User: Which surface of the bacterial addiction module toxin RelE does this antibody Fv cover?

Target: MKVNFDIELLPEAVDFLEQLEEKAREKIYYNLRKSQFVNELFKKLNDFIWEFRTLHNNKAYRLFAFWDKTAAQKILVITTHGILKKTQKTPTKEIKKAEEIRRLYLEYKLQKNQQT

Starting Fv: VH: EVQLVESGGGLVQPGGSLRLSCAASGFDVFKYNVNWVRQAPGKGLEWVGEILNFAYKGTTHYAESVKGRFTISRDDSKNSLYLQMNSLKTEDTAVYYCARRAYRSNGTGGRESGLDPWGQGTTVTVSS VL: DIVMTQTPLSLSVTPGQPASISCKSSQSLVGSNGKSRLNWVLQKPGQSPQRLIYEASNRDSGVPDRFSGSGSGTDFTLKISRVEAEDVGVYYCMQSLSYPTFGQGTKLEIK

Predicted starting complex, target first:
Amino acid sequence: MKVNFDIELLPEAVDFLEQLEEKAREKIYYNLRKSQFVNELFKKLNDFIWEFRTLHNNKAYRLFAFWDKTAAQKILVITTHGILKKTQKTPTKEIKKAEEIRRLYLEYKLQKNQQT
Amino acid sequence: EVQLVESGGGLVQPGGSLRLSCAASGFDVFKYNVNWVRQAPGKGLEWVGEILNFAYKGTTHYAESVKGRFTISRDDSKNSLYLQMNSLKTEDTAVYYCARRAYRSNGTGGRESGLDPWGQGTTVTVSS
Amino acid sequence: DIVMTQTPLSLSVTPGQPASISCKSSQSLVGSNGKSRLNWVLQKPGQSPQRLIYEASNRDSGVPDRFSGSGSGTDFTLKISRVEAEDVGVYYCMQSLSYPTFGQGTKLEIK
Repeated sequence: MKVNFDIELLPEAVDFLEQLEEKAREKIYYNLRKSQFVNELFKKLNDFIWEFRTLHNNKAYRLFAFWDKTAAQKILVITTHGILKKTQKTPTKEIKKAEEIRRLYLEYKLQKNQQT
Repeated sequence: EVQLVESGGGLVQPGGSLRLSCAASGFDVFKYNVNWVRQAPGKGLEWVGEILNFAYKGTTHYAESVKGRFTISRDDSKNSLYLQMNSLKTEDTAVYYCARRAYRSNGTGGRESGLDPWGQGTTVTVSS
Repeated sequence: DIVMTQTPLSLSVTPGQPASISCKSSQSLVGSNGKSRLNWVLQKPGQSPQRLIYEASNRDSGVPDRFSGSGSGTDFTLKISRVEAEDVGVYYCMQSLSYPTFGQGTKLEIK
């Protein structure tokens, strides 16, 4: 079965995952893989920012992400960072952090493409 | 296929300045933390400094021995980083390497896995 | 700074015999995930350093299985079960829990 998109984890997202207990991390990776085939656990937050959702031992984990469609033949989801939610509502500051990372990422990608 | 290539080494007098370059290919340098590591003749490896990825806005850190004299910068349009060395001392004589902090690759993320790749090194000699 | 201490600093081995290198850190290298962020780096004569082992015991791609890493926390060991001529060089342990720091290096030579 063909995957719907590839996932790239930026270093901060990897650092977050490496700080988690093994079972939580394994479940998050499983859910990331599952979301590539079926459109569950990967939800739109606003115009640009999406999140991967994982529940493990009553703890709600979120990985923030955005689409990178700058390559003609590759659809890529860039995962910016992760949090363990402490309240029901996703903190606005985390969404703004993901938006800032997206803006910088796309800016750098445009600069590199013009130099090639 | 990922590669780092250093350049800009040479002979310089004490008190002089020199700028080293580190060119990346096969990966986007702005996405990674990149380190400078040096090796004095006949000596071991010594960490010099790092520049953090774009998400940390390119924050830099330095070894105490070079703080205030060395500056790391990144030019993302050239997929390169630089080590500006000022007020050079004879004890700065070394081969200088750049090395990327690596993550284990599996398509959905990875675990931090040391420094890979390393460049071939560029030699700086500080001598009267 | 996390201080890394290697022993021995020099090792002369008859081909086919085992070799063992010890590395101690001044503080625990165990991350919050329970894994130790300890790496072994090999610098062959005239070459740049190259990753050998990461996360204490994981061999990099292309590293022969005669190399094995072990240990956790503050005490680590690199073993070569049967030393070959191509194994000569300087072996460094390196912590990557924070910005990297290196042991002094262990020079491996063939008798």

Advisor: It covers a largely helical face, with acidic residues such as Glu18 near the target's N-terminus and a hydrophobic patch around Ile101, Leu104 and Tyr105. All structures and binding outcomes here are predicted rather than measured. Numbering runs sequentially along each chain, not by an antibody scheme.

User: What does heavy-chain Ala55Val + Gly109Phe do in the first round?

Advisor: The pair is predicted to be helpful, and this design becomes the incumbent, the basis for further substitutions. Gly109 only grazes target Tyr29, whereas phenylalanine lies against target Ile7, Tyr29, Leu32 and Arg33. Valine firms up alanine's faint contact with target Ile101. Both plausibly bury more nonpolar surface, though their shares cannot be separated.

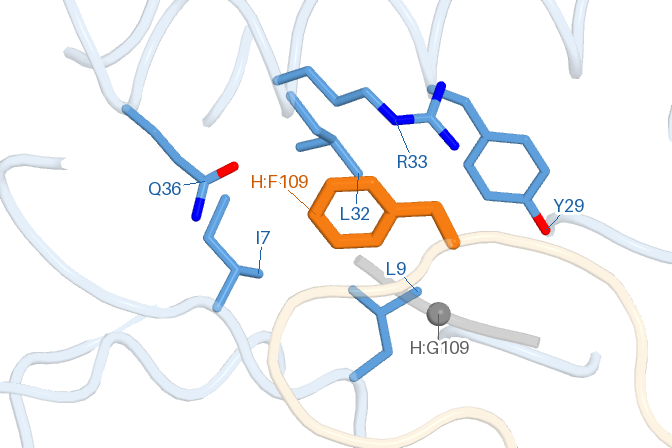
Heavy-chain Gly109Phe is shown with the old residue gray, the new orange, and target residues including Ile7, Tyr29, Leu32 and Arg33 blue. These views use one predicted model apiece and draw its polar contacts as dashes; the text counts only contacts that most of the models share.

User: And heavy-chain Phe27Trp + Lys31Ile with light-chain Lys35Arg?

Advisor: Predicted affinity increases, so all three carry forward. Ile31 stays against target Tyr105, giving up lysine's hydrogen bond there and its salt bridge to target Glu8, but removing a positive charge near target Lys109. Light-chain Arg35 pairs with target Glu22, where lysine has no steady partner. Better charge matching may contribute. Either ring at position 27 merely brushes target Lys112.

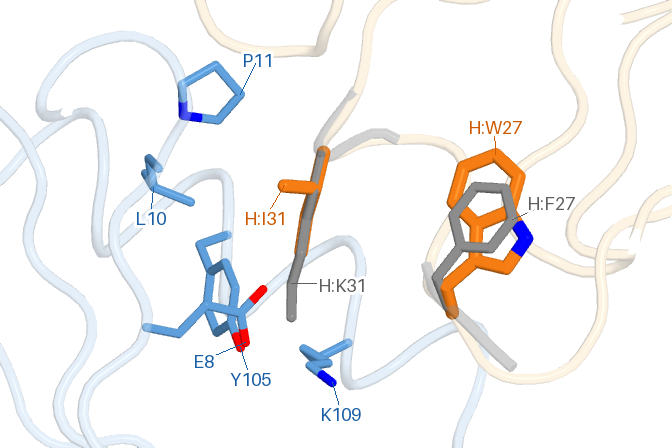
Heavy-chain Lys31Ile + Phe27Trp appears with target Glu8, Tyr105 and Lys109.

User: What about heavy-chain Tyr56Arg + Glu112Tyr with light-chain Arg37Tyr?

Advisor: This design is predicted to bind better and becomes the incumbent. Arg56 turns a marginal contact with target Glu12 into a salt bridge. Heavy-chain position 112 loses a backbone hydrogen bond to target Glu18, but also sheds a negative charge near that acid. Light-chain position 37 surrenders its salt bridge to Glu18, and light-chain Arg35 takes over.

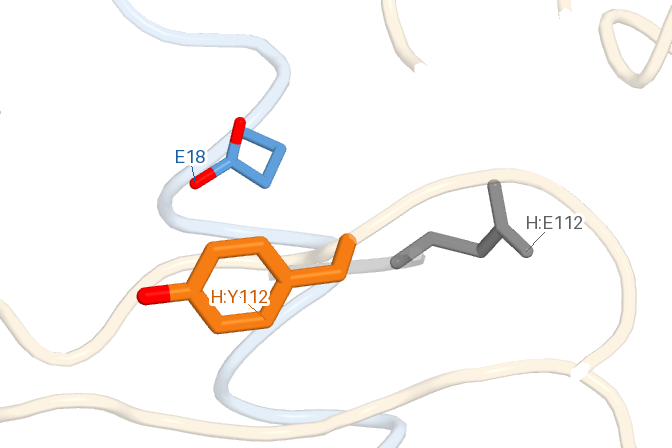
Heavy-chain Glu112Tyr is drawn with target Glu18.

User: How does heavy-chain Asn33His + Ala102Gly fare?

Advisor: It is predicted to be helpful, and both substitutions stay. His33 lightly touches target Pro11 and Glu12, where asparagine has no lasting contact. Position 102 engages nothing steadily before or after. These contacts do not explain the gain.

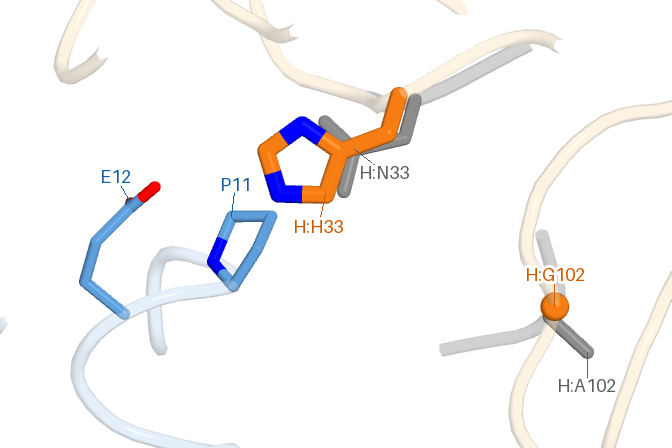
Heavy-chain Asn33His + Ala102Gly appears with target Pro11 and Glu12.

User: What follows from heavy-chain Asn53Phe with light-chain Arg35Lys + Tyr37Arg?

Advisor: Predicted affinity decreases, so the incumbent stands. Phe53 rests on target Leu10, Pro11 and Glu12 but cannot supply asparagine's hydrogen bond to Glu12. Light-chain Lys35 pairs with target Glu22 instead of Glu18, which position 37 only skims with either side chain. The lost polar bonds may outweigh the added packing.

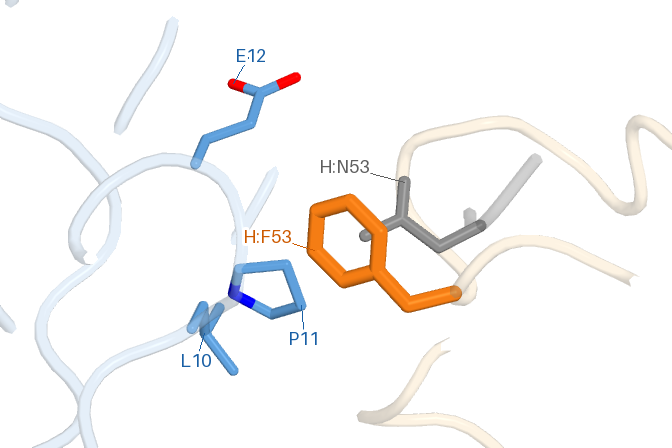
Heavy-chain Asn53Phe is shown with target Leu10, Pro11 and Glu12.

User: And heavy-chain Ile31Phe + Arg111Ala + Tyr112His?

Advisor: The set is predicted to be very harmful and is dropped. Phe31 fits more closely than isoleucine, against target Leu10, Tyr105 and Tyr108, while His112 loses a glancing contact with target Val14. Ala111 forfeits arginine's packing and salt bridge with target Glu18, although heavy-chain Arg104 picks up that acid. Heavy-chain Phe109 also leaves target Ile7 and Leu32, so the cost may be spread across CDR-H3.

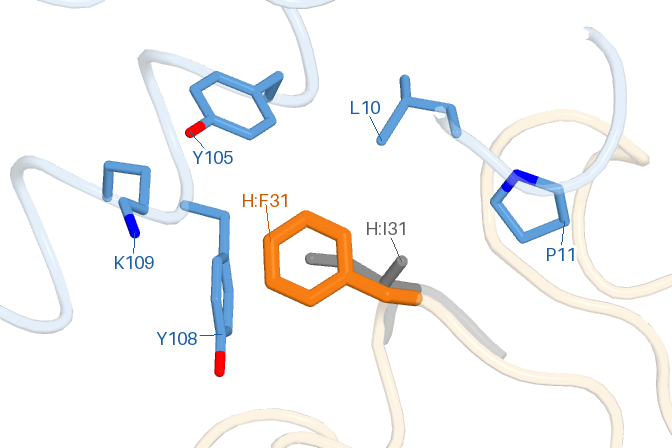
Heavy-chain Ile31Phe appears with target Leu10, Tyr105 and Tyr108.

User: What about heavy-chain Arg111Leu with light-chain Asn33Asp?

Advisor: This design is predicted to bind far worse, and neither is kept. Leucine lies along target Glu18, Arg25 and Tyr29 but cannot form arginine's salt bridge. Light-chain Asp33 loses asparagine's hydrogen bond to the Glu18 backbone. Removing a positive charge and adding a negative one probably suits this acidic spot poorly.

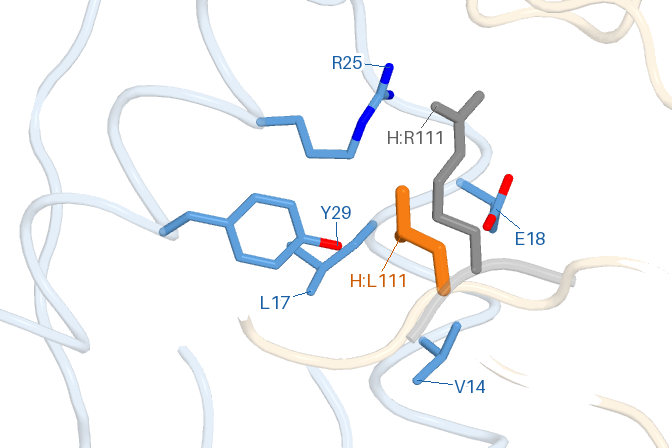
Heavy-chain Arg111Leu is drawn with target Glu18, Arg25 and Tyr29.

User: How does the round with heavy-chain Val55Trp + Arg56Tyr go?

Advisor: Predicted affinity decreases sharply, leaving the incumbent in place. Valine contacts target Glu12 and Ile101, while tryptophan spreads over target Lys97, Glu100, Ile101 and Leu104. Tyr56 loses the salt bridge to Glu12. The missing charge, the extra bulk or both could be responsible.

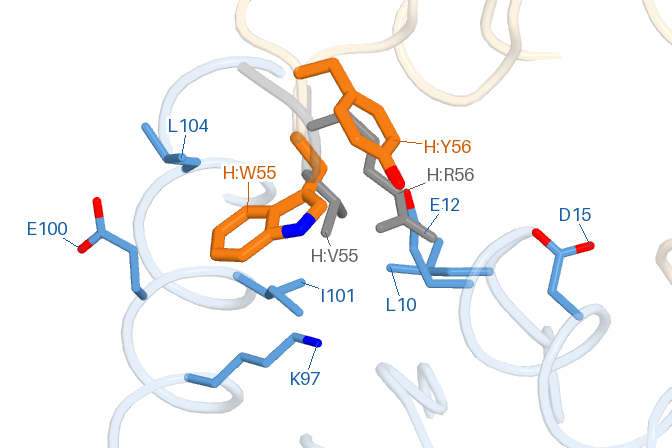
Heavy-chain Val55Trp + Arg56Tyr appears with target Glu12, Lys97, Glu100, Ile101 and Leu104.

User: And heavy-chain Phe54Arg + Arg56Ser + Tyr112Leu?

Advisor: These are predicted to be very harmful and are discarded. The complex cannot be modelled reliably, so the new contacts are unknown. In the incumbent, Phe54 nestles among target Leu10, Ile101, Leu104 and Tyr105, probably a poor home for a charge. Serine cannot replace Arg56's salt bridge, while Tyr112 has little contact to lose.

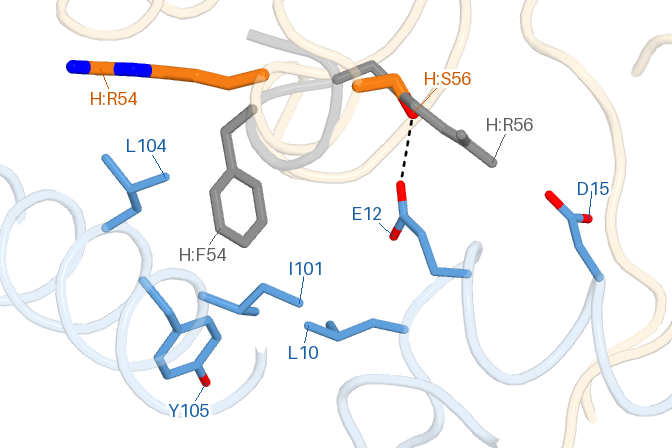
Heavy-chain Phe54Arg + Arg56Ser is shown with target Leu10, Glu12, Ile101 and Tyr105.

User: What does heavy-chain His33Ser + Asn53Ser + Phe109Gly do?

Advisor: It is predicted to bind far worse, so the incumbent remains. None of the smaller residues holds a steady contact. Gone are Asn53's hydrogen bond to target Glu12 and Phe109's packing against target Ile7, Leu9, Tyr29, Leu32 and Arg33. The Fv shifts, and heavy-chain Arg111 loses its salt bridge to target Glu18.

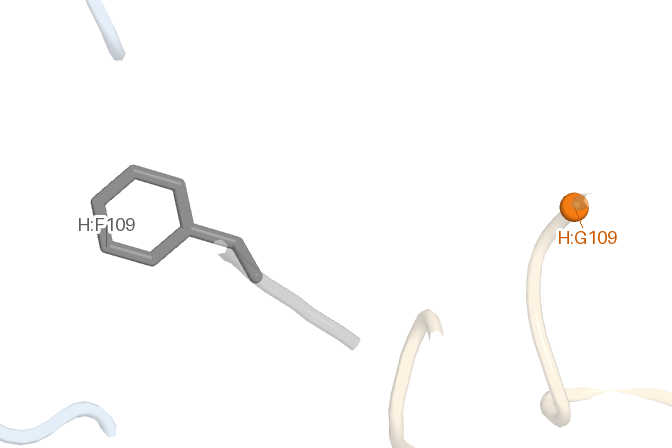
Heavy-chain Phe109Gly is shown with the old binder laid onto the new pose and no target residue near enough to draw.

User: And heavy-chain Asn53Ser + Val55Ala + Phe109Gly?

Advisor: Predicted affinity decreases, and the set is not kept. Ala55 retains target Ile101, but positions 53 and 55 both let go of target Glu12. The Fv moves, leaving Gly109 grazing target Val14, Asp15 and Glu18, away from the ring's former site. Heavy-chain Arg111's salt bridge breaks again.

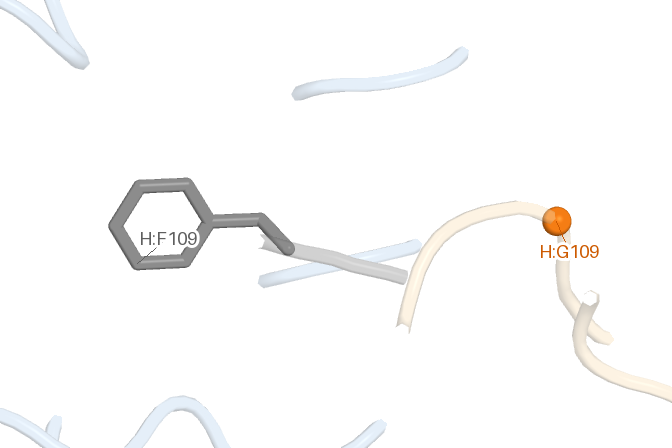
The old binder is overlaid on the new pose at heavy-chain Phe109Gly, with no target residue in drawing range.

User: What about heavy-chain Asn53Ser + Phe109Gly with light-chain Arg35Lys?

Advisor: The combination is predicted to be harmful and is set aside. Light-chain Lys35 preserves the salt bridge to target Glu18, yet the same heavy-chain hydrogen bond and ring packing vanish, and the Fv shifts. All three shifted designs share Asn53Ser + Phe109Gly, suggesting that one or both original residues anchor the binder.

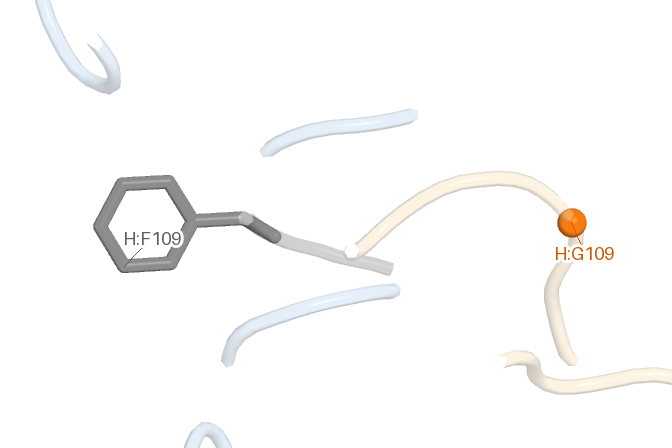
Heavy-chain Phe109Gly appears with the old binder superimposed on the new pose and no target residue close enough to show.

User: How does heavy-chain Val55Ala + Arg56Tyr fare?

Advisor: Predicted affinity decreases greatly, so the incumbent holds. Ala55 still meets target Ile101. Tyr56 leans on target Glu12 and hydrogen-bonds to target Asp15, but Glu12 loses both its salt bridge and its bond from heavy-chain Asn53. Every replacement of Arg56 accompanies a large predicted loss, suggesting that its charge matters, though it never changes alone.

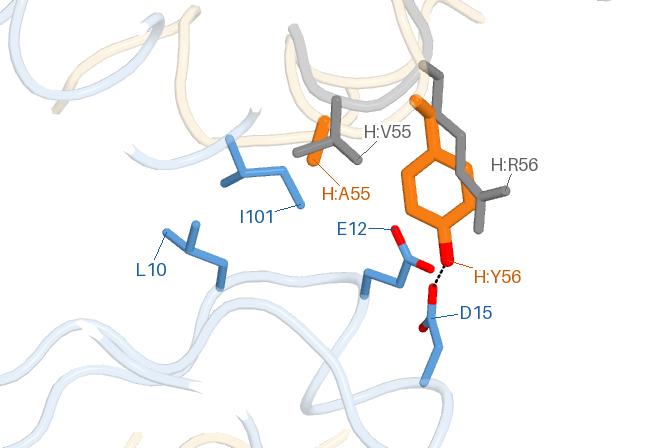
Heavy-chain Val55Ala + Arg56Tyr is drawn with target Glu12, Asp15 and Ile101.

User: And heavy-chain Phe54Met + Lys57His + Phe109Tyr?

Advisor: This design is predicted to bind far worse and is dropped. Met54 keeps target Leu104 and Tyr105 and reaches Tyr108, but loses Leu10 and Ile101. Tyr109 keeps phenylalanine's partners except target Arg33. Position 57 has no steady contact either way. Flexible methionine may fill its patch less well, or tyrosine's hydroxyl may be awkward to bury.

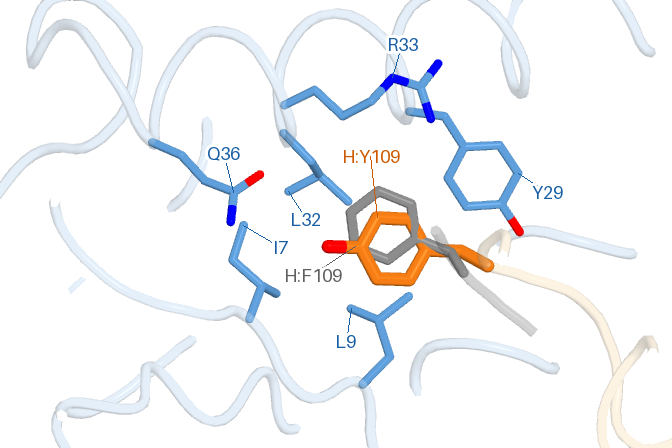
Heavy-chain Phe109Tyr appears with target Ile7, Leu9, Tyr29, Leu32 and Arg33.

User: Which design is best overall, and what does this target want?

Advisor: The incumbent from round four, carrying every substitution from the first four rounds, is predicted to bind far better than the start.

Final Fv: VH: EVQLVESGGGLVQPGGSLRLSCAASGWDVFIYHVNWVRQAPGKGLEWVGEILNFVRKGTTHYAESVKGRFTISRDDSKNSLYLQMNSLKTEDTAVYYCARRGYRSNGTFGRYSGLDPWGQGTTVTVSS VL: DIVMTQTPLSLSVTPGQPASISCKSSQSLVGSNGRSYLNWVLQKPGQSPQRLIYEASNRDSGVPDRFSGSGSGTDFTLKISRVEAEDVGVYYCMQSLSYPTFGQGTKLEIK

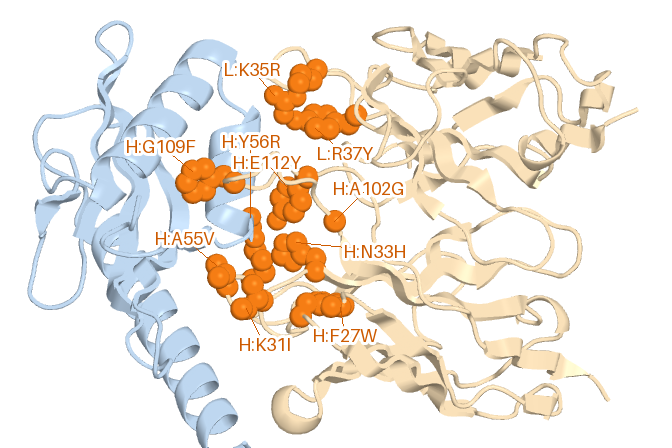
The whole final complex shows the target pale blue, the binder pale orange, and side chains that differ from the start as orange spheres.

The predictions favor two heavy-chain phenylalanines: Phe54 against target Leu10, Ile101, Leu104 and Tyr105, with compact Val55 alongside, and Phe109 against target Ile7, Leu9, Tyr29, Leu32 and Arg33. They also favor hydrogen-bond donors and positive charges at two acids: heavy-chain Asn53 and Arg56 for target Glu12, and heavy-chain Arg111 with light-chain Asn33 and Arg35 for target Glu18.

Because substitutions come in groups, each preference is an inference. The predictions disfavor shrinking those rings or making them more polar, placing an acid beside target Glu18, and trading salt bridges or hydrogen bonds at either acid for extra hydrophobic contact.